Designing a minibinder for a molybdenum-pterin binding protein

The target is a molybdenum-pterin binding protein from Rhodospirillales.

Target sequence: MTHEEIEAILLATDPKIVRQDSSSWRPTMKISARNALKGKVVEIAKGQIVAKVKIDIGGQSVTSVVSVEAIDDLGLTVGDEVSAIIKSTEVMLAK

Starting binder sequence: DKEKLEKIANLLLNYFKDMPFEYYLGDDSLELKYKYFSIDIEIDEYEIDVWISDIKERIYGYFPFKRNTSAEKIFLFIVQVYKEVFQ

Co-folded model of the target and the binder:
């Protein structure tokens, strides 16, 4: 991917919008149930356009992938307390 | 914008031709799934929301875009995220 393409992608992303609630629901919109897992940021690994944020949720971890601009806008640092928001339909069960 | 979502789907399916995605194209949503890897796109009056995840590895990405973002820019973004995170 060229430098110009990467820059265009970064400009198209709106890092100031991190949706954490559904208060803007339209009446006819499907409602997706969500899981909120409280945890602490233990690692931030920045790439070119996105960062991997590893979160300790009480002995296990989940990794959130966000834009690098979102990291800067949120002032996110290791040690911060956060909530990992996961759609219910992305929580699979295996036995 | 079903036309925009269809364009994104065609670009993604061509790029990921070695992953036989199952997909659903609705009026305001697109879902692509292959095993534990998924790409979900929803359009509403405020924005275009993109989710990219691998639930086996417990990696979840969420990226809101401006409502008028082109299909090509969203496609290129998804490809770059795949390369940086999931490849």
């Amino acid at each position: 991917m060229t430098h110009e393409e990467i820059e265009a992608i970064l400009l198209a992303t709106d890092p100031k919008i991190v949706r954490q609630d559904s208060s803007s629901w339209r009446p006819t919109m499907k409602i997706s149930a969500r899981n909120a897992l409280k945890g602490k940021v233990v690692e931030i690994a920045k790439g070119q356009i996105v960062a991997k944020v590893k979160i300790d949720i009480g002995g296990q971890s989940v990794t959130s992938v966000v834009s690098v601009e979102a990291i800067d806008d949120l002032g996110l640092t290791v040690g911060d307390e956060v909530s990992a928001i996961i759609k219910s339909t992305e929580v699979m069960l295996a036995k | 914008d079903k036309e925009k979502l269809e364009k994104i789907a065609n670009l993604l399916l061509n790029y990921f031709k070695d992953m036989p995605f199952e997909y659903y194209l609705g009026d305001d949503s697109l879902e692509l799934k292959y095993k534990y890897f998924s790409i979900d796109i929803e359009i509403d009056e405020y924005e275009i929301d993109v989710w990219i995840s691998d639930i086996k590895e417990r990696i979840y990405g969420y990226f809101p875009f401006k409502r008028n973002t082109s299909a090509e820019k969203i496609f290129l973004f998804i490809v770059q995220v795949y390369k940086e995170v999931f490849q």

All structures and binding effects described here come from computation and have not been measured.

The first step is Y60Q. Binder Y60, in the fifth strand, forms backbone hydrogen bonds with target T63 and V65 and rests against target I86. The replacement is predicted to be damaging and is dropped. The variant cannot be placed reliably on the target. Glutamine has the same backbone groups, so the likely cause is the missing ring and its nonpolar contact.

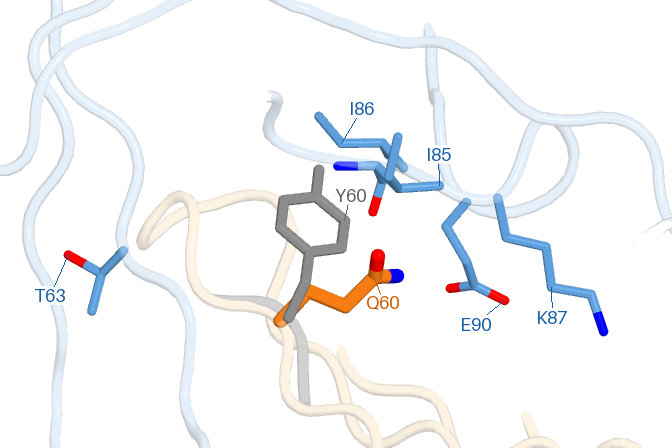
Y60Q near target T63, I86, K87 and E90, with the old side chain in gray, the new one in orange and target residues in blue. Each close-up shows one of several predicted models, with close polar atoms joined by dashes; the description keeps to bonds found in a majority of the models.

The next step, R58E, lies in the same strand. Binder R58 hydrogen-bonds to the backbone of target S61, lies against V62 and pairs its own backbone with T63. The modelled interaction gets weaker, and arginine stays. Again the binding mode is uncertain. A short, negative side chain may be poorly suited to covering V62 or to sitting beside backbone carbonyls.

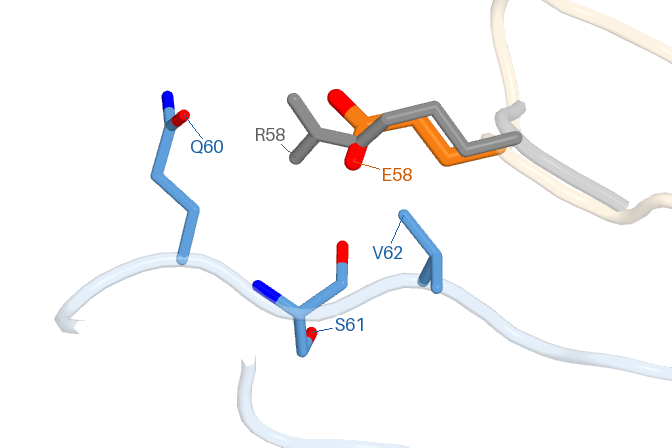
R58E beside target Q60, S61 and V62.

P64L replaces a binder proline that touches target I17 and makes a backbone hydrogen bond with D14. Predicted affinity is about the same, so the parent sequence is kept. Leucine instead contacts target K16 through both packing and a backbone bond. Binder D44 gains a salt bridge with target K30, while binder Y62 loses its backbone bond to target V65. These exchanges may simply balance.

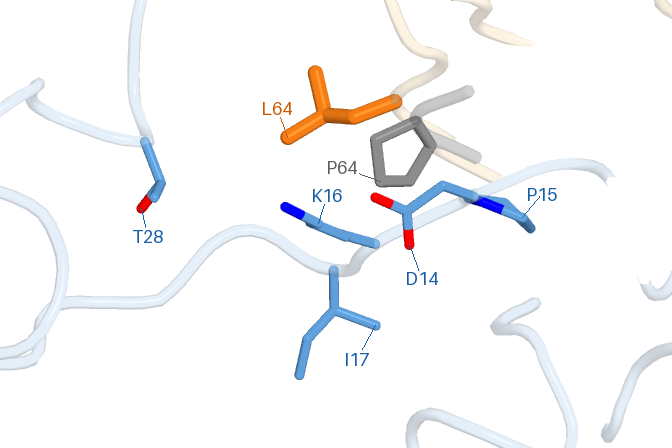
P64L with target D14, P15, K16, I17 and T28.

In I55K, the site is a binder loop, where isoleucine rests on target E90 and M92. This replacement is expected to help and enters the parent sequence. Lysine keeps both contacts and adds a salt bridge with E90, and binder Y60 now reaches target V62. The likely advantage is that lysine's carbon chain preserves the packing while its charged tip complements the glutamate.

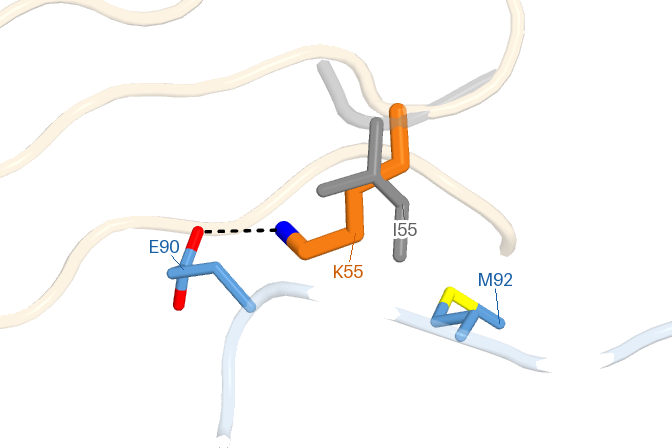
I55K next to target E90 and M92.

L76E puts a charge in the binder's second helix, where leucine touches target M1 and I9. It is predicted to be tolerated but brings no gain, and is set aside. The binder shifts on the target, and glutamate finds no lasting partner. The leucine contacts appear dispensable, perhaps because the complex can rearrange.

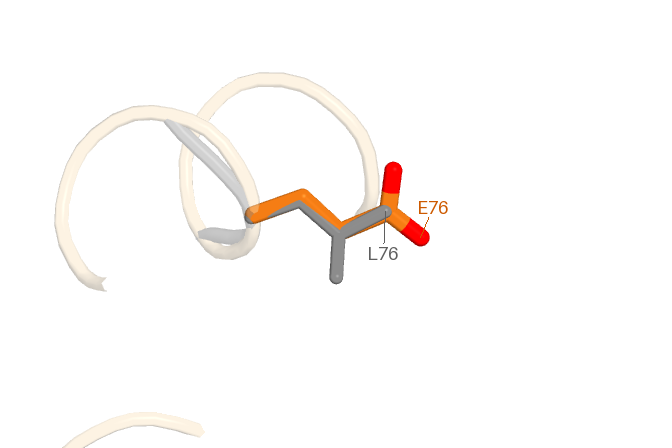
L76E, with the old binder superimposed on the new pose and no target residue near enough to draw.

With E42M, the binder's third strand gives up a glutamate that forms a salt bridge with target K87. The modelled interaction hardly changes, and the parent sequence stands. Methionine makes no consistent target contact. Binder Y46 and E47 now touch target R26, although E47 also approaches the like-charged target D14. Either the bridge contributes little or the new contacts make up for it.

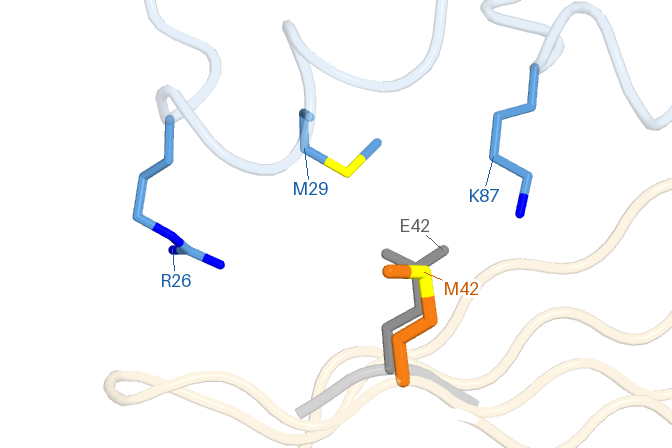
E42M near target R26, M29 and K87.

K66A/Q80L combines two sites. Binder K66, in the fifth strand, only grazes target A12 and D14, while Q80, in the second helix, lies against target M1 and I49. The pair is predicted to be neutral and is not retained. Alanine still grazes A12, and leucine keeps the glutamine's packing partners. Binder E47 gains a salt bridge with target R26, but binder F77, E84 and V85 lose packing against target I49, Q48 and K52, respectively. The effect of either replacement alone is unknown.

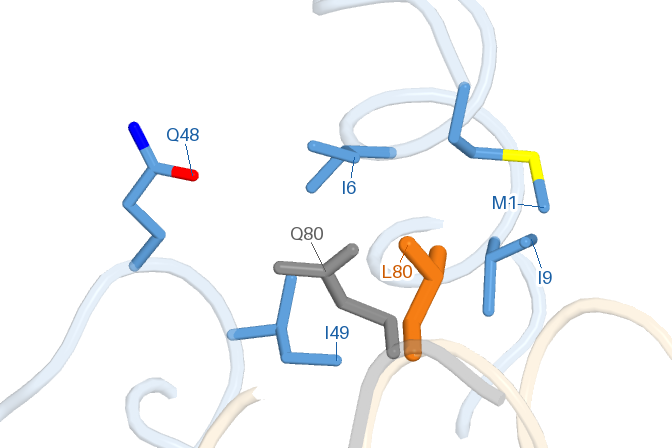
Q80L among target M1, I6, I9, Q48 and I49.

V85F enlarges a residue near the end of the same helix, where binder valine sits against target K52 and V65. The result is a large predicted loss, and valine remains. No dependable bound arrangement emerges. The ring is probably too bulky for the space between the helix and the target's strands.

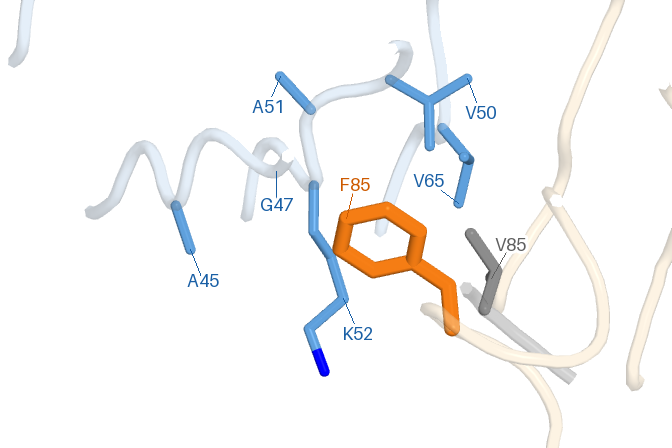
V85F with target G47, V50, K52 and V65 among its neighbours.

D1S alters the binder's first residue, which has no regular contact with the target. Predicted affinity is essentially unchanged, and the replacement is left out. Serine makes no lasting contact either, as is reasonable for a chain end away from the interface.

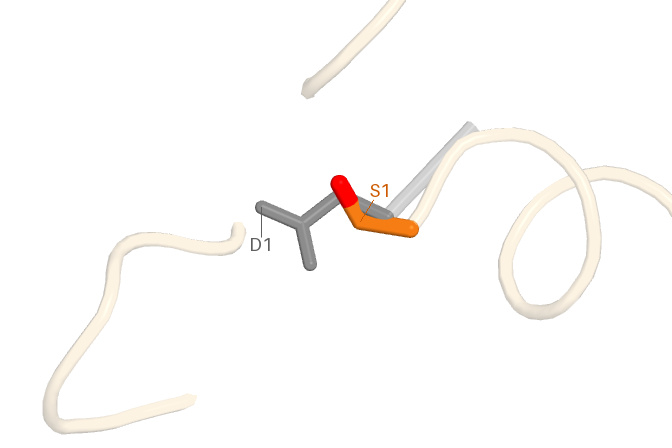
D1S, with no target residue close enough to show.

S53Y/K55R changes two binder residues facing target E90. S53, in the fourth strand, hydrogen-bonds to it, while K55 forms the salt bridge and lies against both E90 and target M92. Together the replacements are expected to hurt badly, so both are discarded. Tyrosine and arginine still touch E90, and arginine touches M92, but the hydrogen bond and salt bridge are gone. Covering a carboxylate while removing its polar partners is probably costly, though the loss cannot be assigned to one replacement.

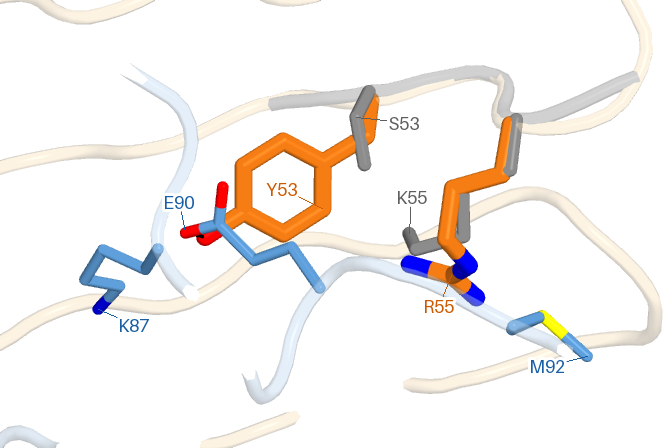
S53Y/K55R beside target K87, E90 and M92.

I59L exchanges isomers in the fifth strand, where binder isoleucine rests on target T63. Predicted affinity is lower, and the parent sequence is unchanged. Leucine still touches T63, but the binder shifts and its Y60 loses contact with target V62. Isoleucine branches next to the backbone, a shape that favors strands and may hold this one in position.

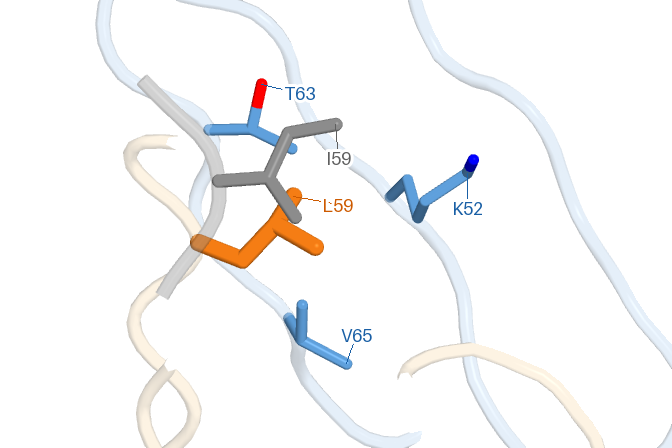
I59L near target K52, T63 and V65.

E42Q returns to the binder glutamate that pairs with target K87, keeping its size but removing its charge. This is predicted to be tolerated, with no benefit, and is not adopted. Glutamine only brushes K87. Taken with the methionine result, this suggests that the salt bridge adds little.

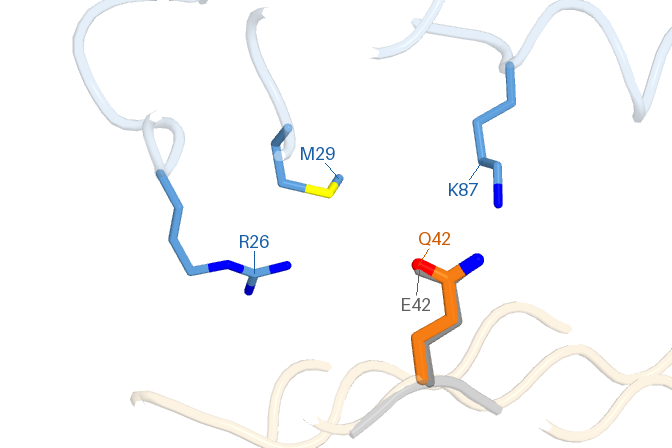
E42Q with target R26, M29 and K87.

F63Y adds a hydroxyl to a fifth-strand binder ring that lies on target V50, V65 and V66. The modelled interaction gets much weaker, and phenylalanine is kept. Tyrosine retains that packing and hydrogen-bonds to the backbone of V65, while binder Y62 loses its backbone bond to the same residue. That bond also disappears with the neutral P64L, so the contacts do not fully explain the outcome. A hydroxyl may be costly to bury among these valines.

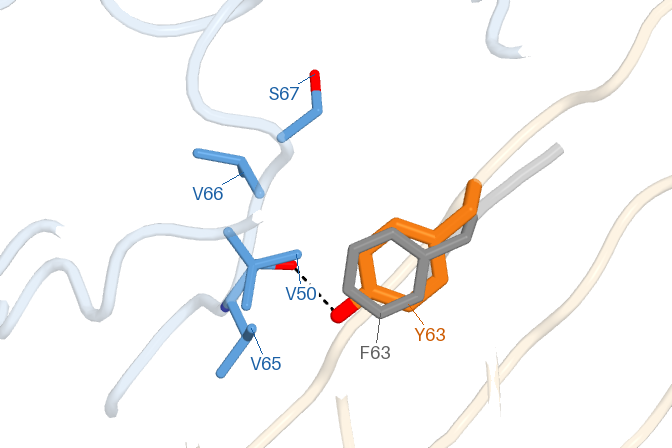
F63Y against target V50, V65, V66 and S67.

R58Y revisits the binder arginine that contacts target S61, V62 and T63. There is no clear predicted gain or loss, so arginine stays. Tyrosine gives up the hydrogen bond to S61 but keeps the V62 packing and backbone pairing with T63. Elsewhere, binder P64 touches target K16, binder K66 makes a backbone bond with target A12, and binder E47 nears the like-charged target D14. Positive charge thus seems unnecessary at position 58, and the earlier glutamate may have suffered from its negative charge or poorer packing.

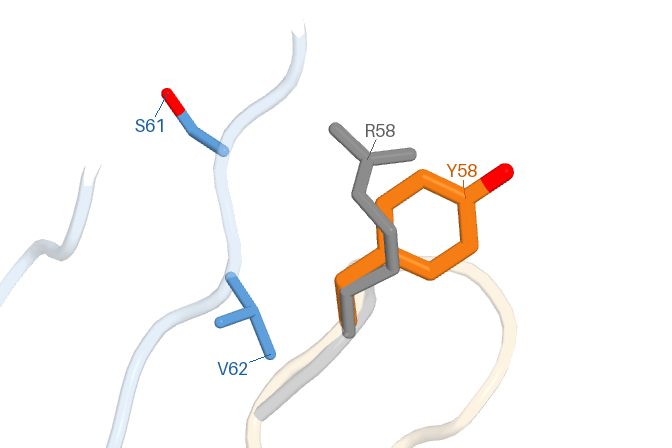
R58Y beside target S61 and V62.

P64F replaces a binder proline that, in the current parent sequence, only skims target T13 and D14. It is predicted to be advantageous and is carried forward. The binder settles into a different position, with the ring against target R26. Binder Y60 gains contact with target E90, and binder Y62 loses its backbone bond to target V65. Since leucine brought no gain in an earlier background, removing proline is probably not enough, and the flat aromatic face may suit the arginine.

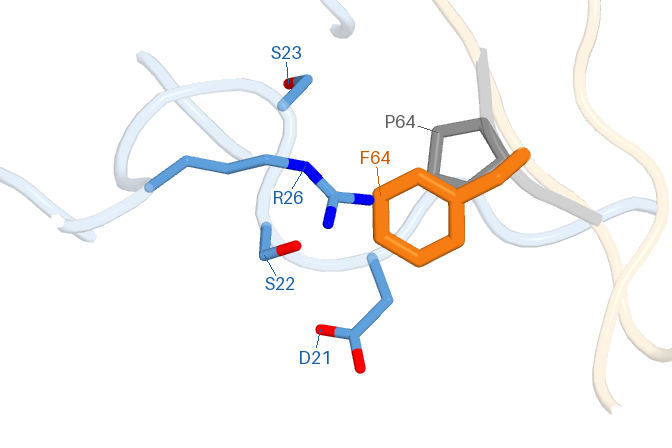
P64F near target D21, S22, S23 and R26, with the old binder superimposed on the new pose.

Y62N/L76A shrinks two binder side chains. Y62, in the fifth strand, now lies against target R26 and hydrogen-bonds to it, while L76, in the second helix, touches target I9 and L10. Predicted affinity is higher, and both replacements are accepted. Asparagine makes only slight contact with target Q20 and V65, and alanine keeps both of leucine's partners. Binder D44 gains a salt bridge with target R26, and binder Y46 settles against target R26 and P27. Removing the tyrosine may free R26 for these partners, but neither replacement is tested alone.

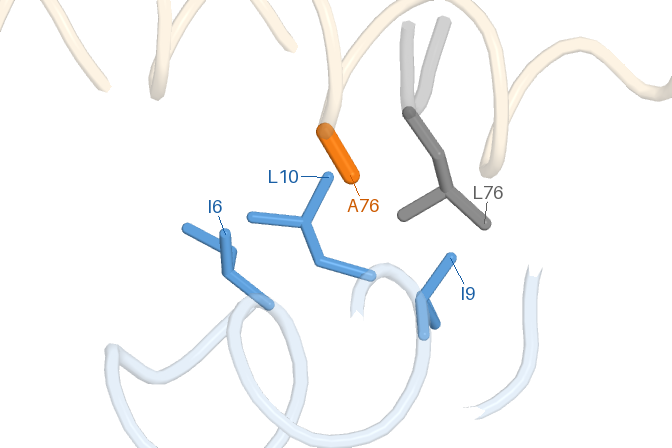
L76A next to target I6, I9 and L10.

The best design overall carries I55K/Y62N/P64F/L76A. Its predicted binding is far stronger than that of the starting binder, and its interface is modelled with confidence.

Final binder sequence: DKEKLEKIANLLLNYFKDMPFEYYLGDDSLELKYKYFSIDIEIDEYEIDVWISDKKERIYGNFFFKRNTSAEKIFAFIVQVYKEVFQ

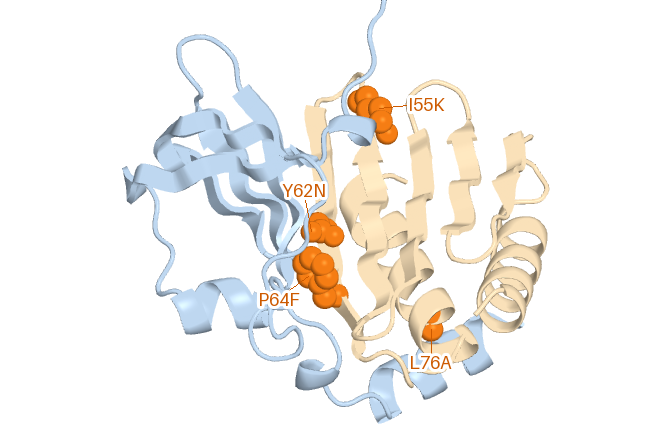
The final complex, with the target in pale blue, the binder in pale orange and side chains that differ from the start as orange spheres.

For this target, the predictions favor a binder strand that pairs with the backbone at target T63 and V65. Along it, they favor isoleucine at binder position 59, tyrosine at 60 against target V62 and I86, and phenylalanine at 63 on target V50, V65 and V66. Position 58 accepts arginine or tyrosine. An aromatic ring suits position 64, which in the final model lies along target Q20 to S22 and W25, while binder D44 and E47 pair with target R26. Target E90 is best met by polar partners, serine at binder position 53 and lysine at 55. On the binder's second helix, the compact V85 fits against target K52 and V65, and E84 hydrogen-bonds to the backbone of target Q48 to V50, although that glutamate is never varied. Smaller residues at binder positions 62 and 76 are favored as a pair, and the charge at 42 appears optional. The predictions argue against glutamate at binder position 58, leucine at 59, glutamine at 60 and, most strongly, a hydroxyl on the ring at 63, a bulky ring at 85 or the combination of tyrosine at 53 with arginine at 55.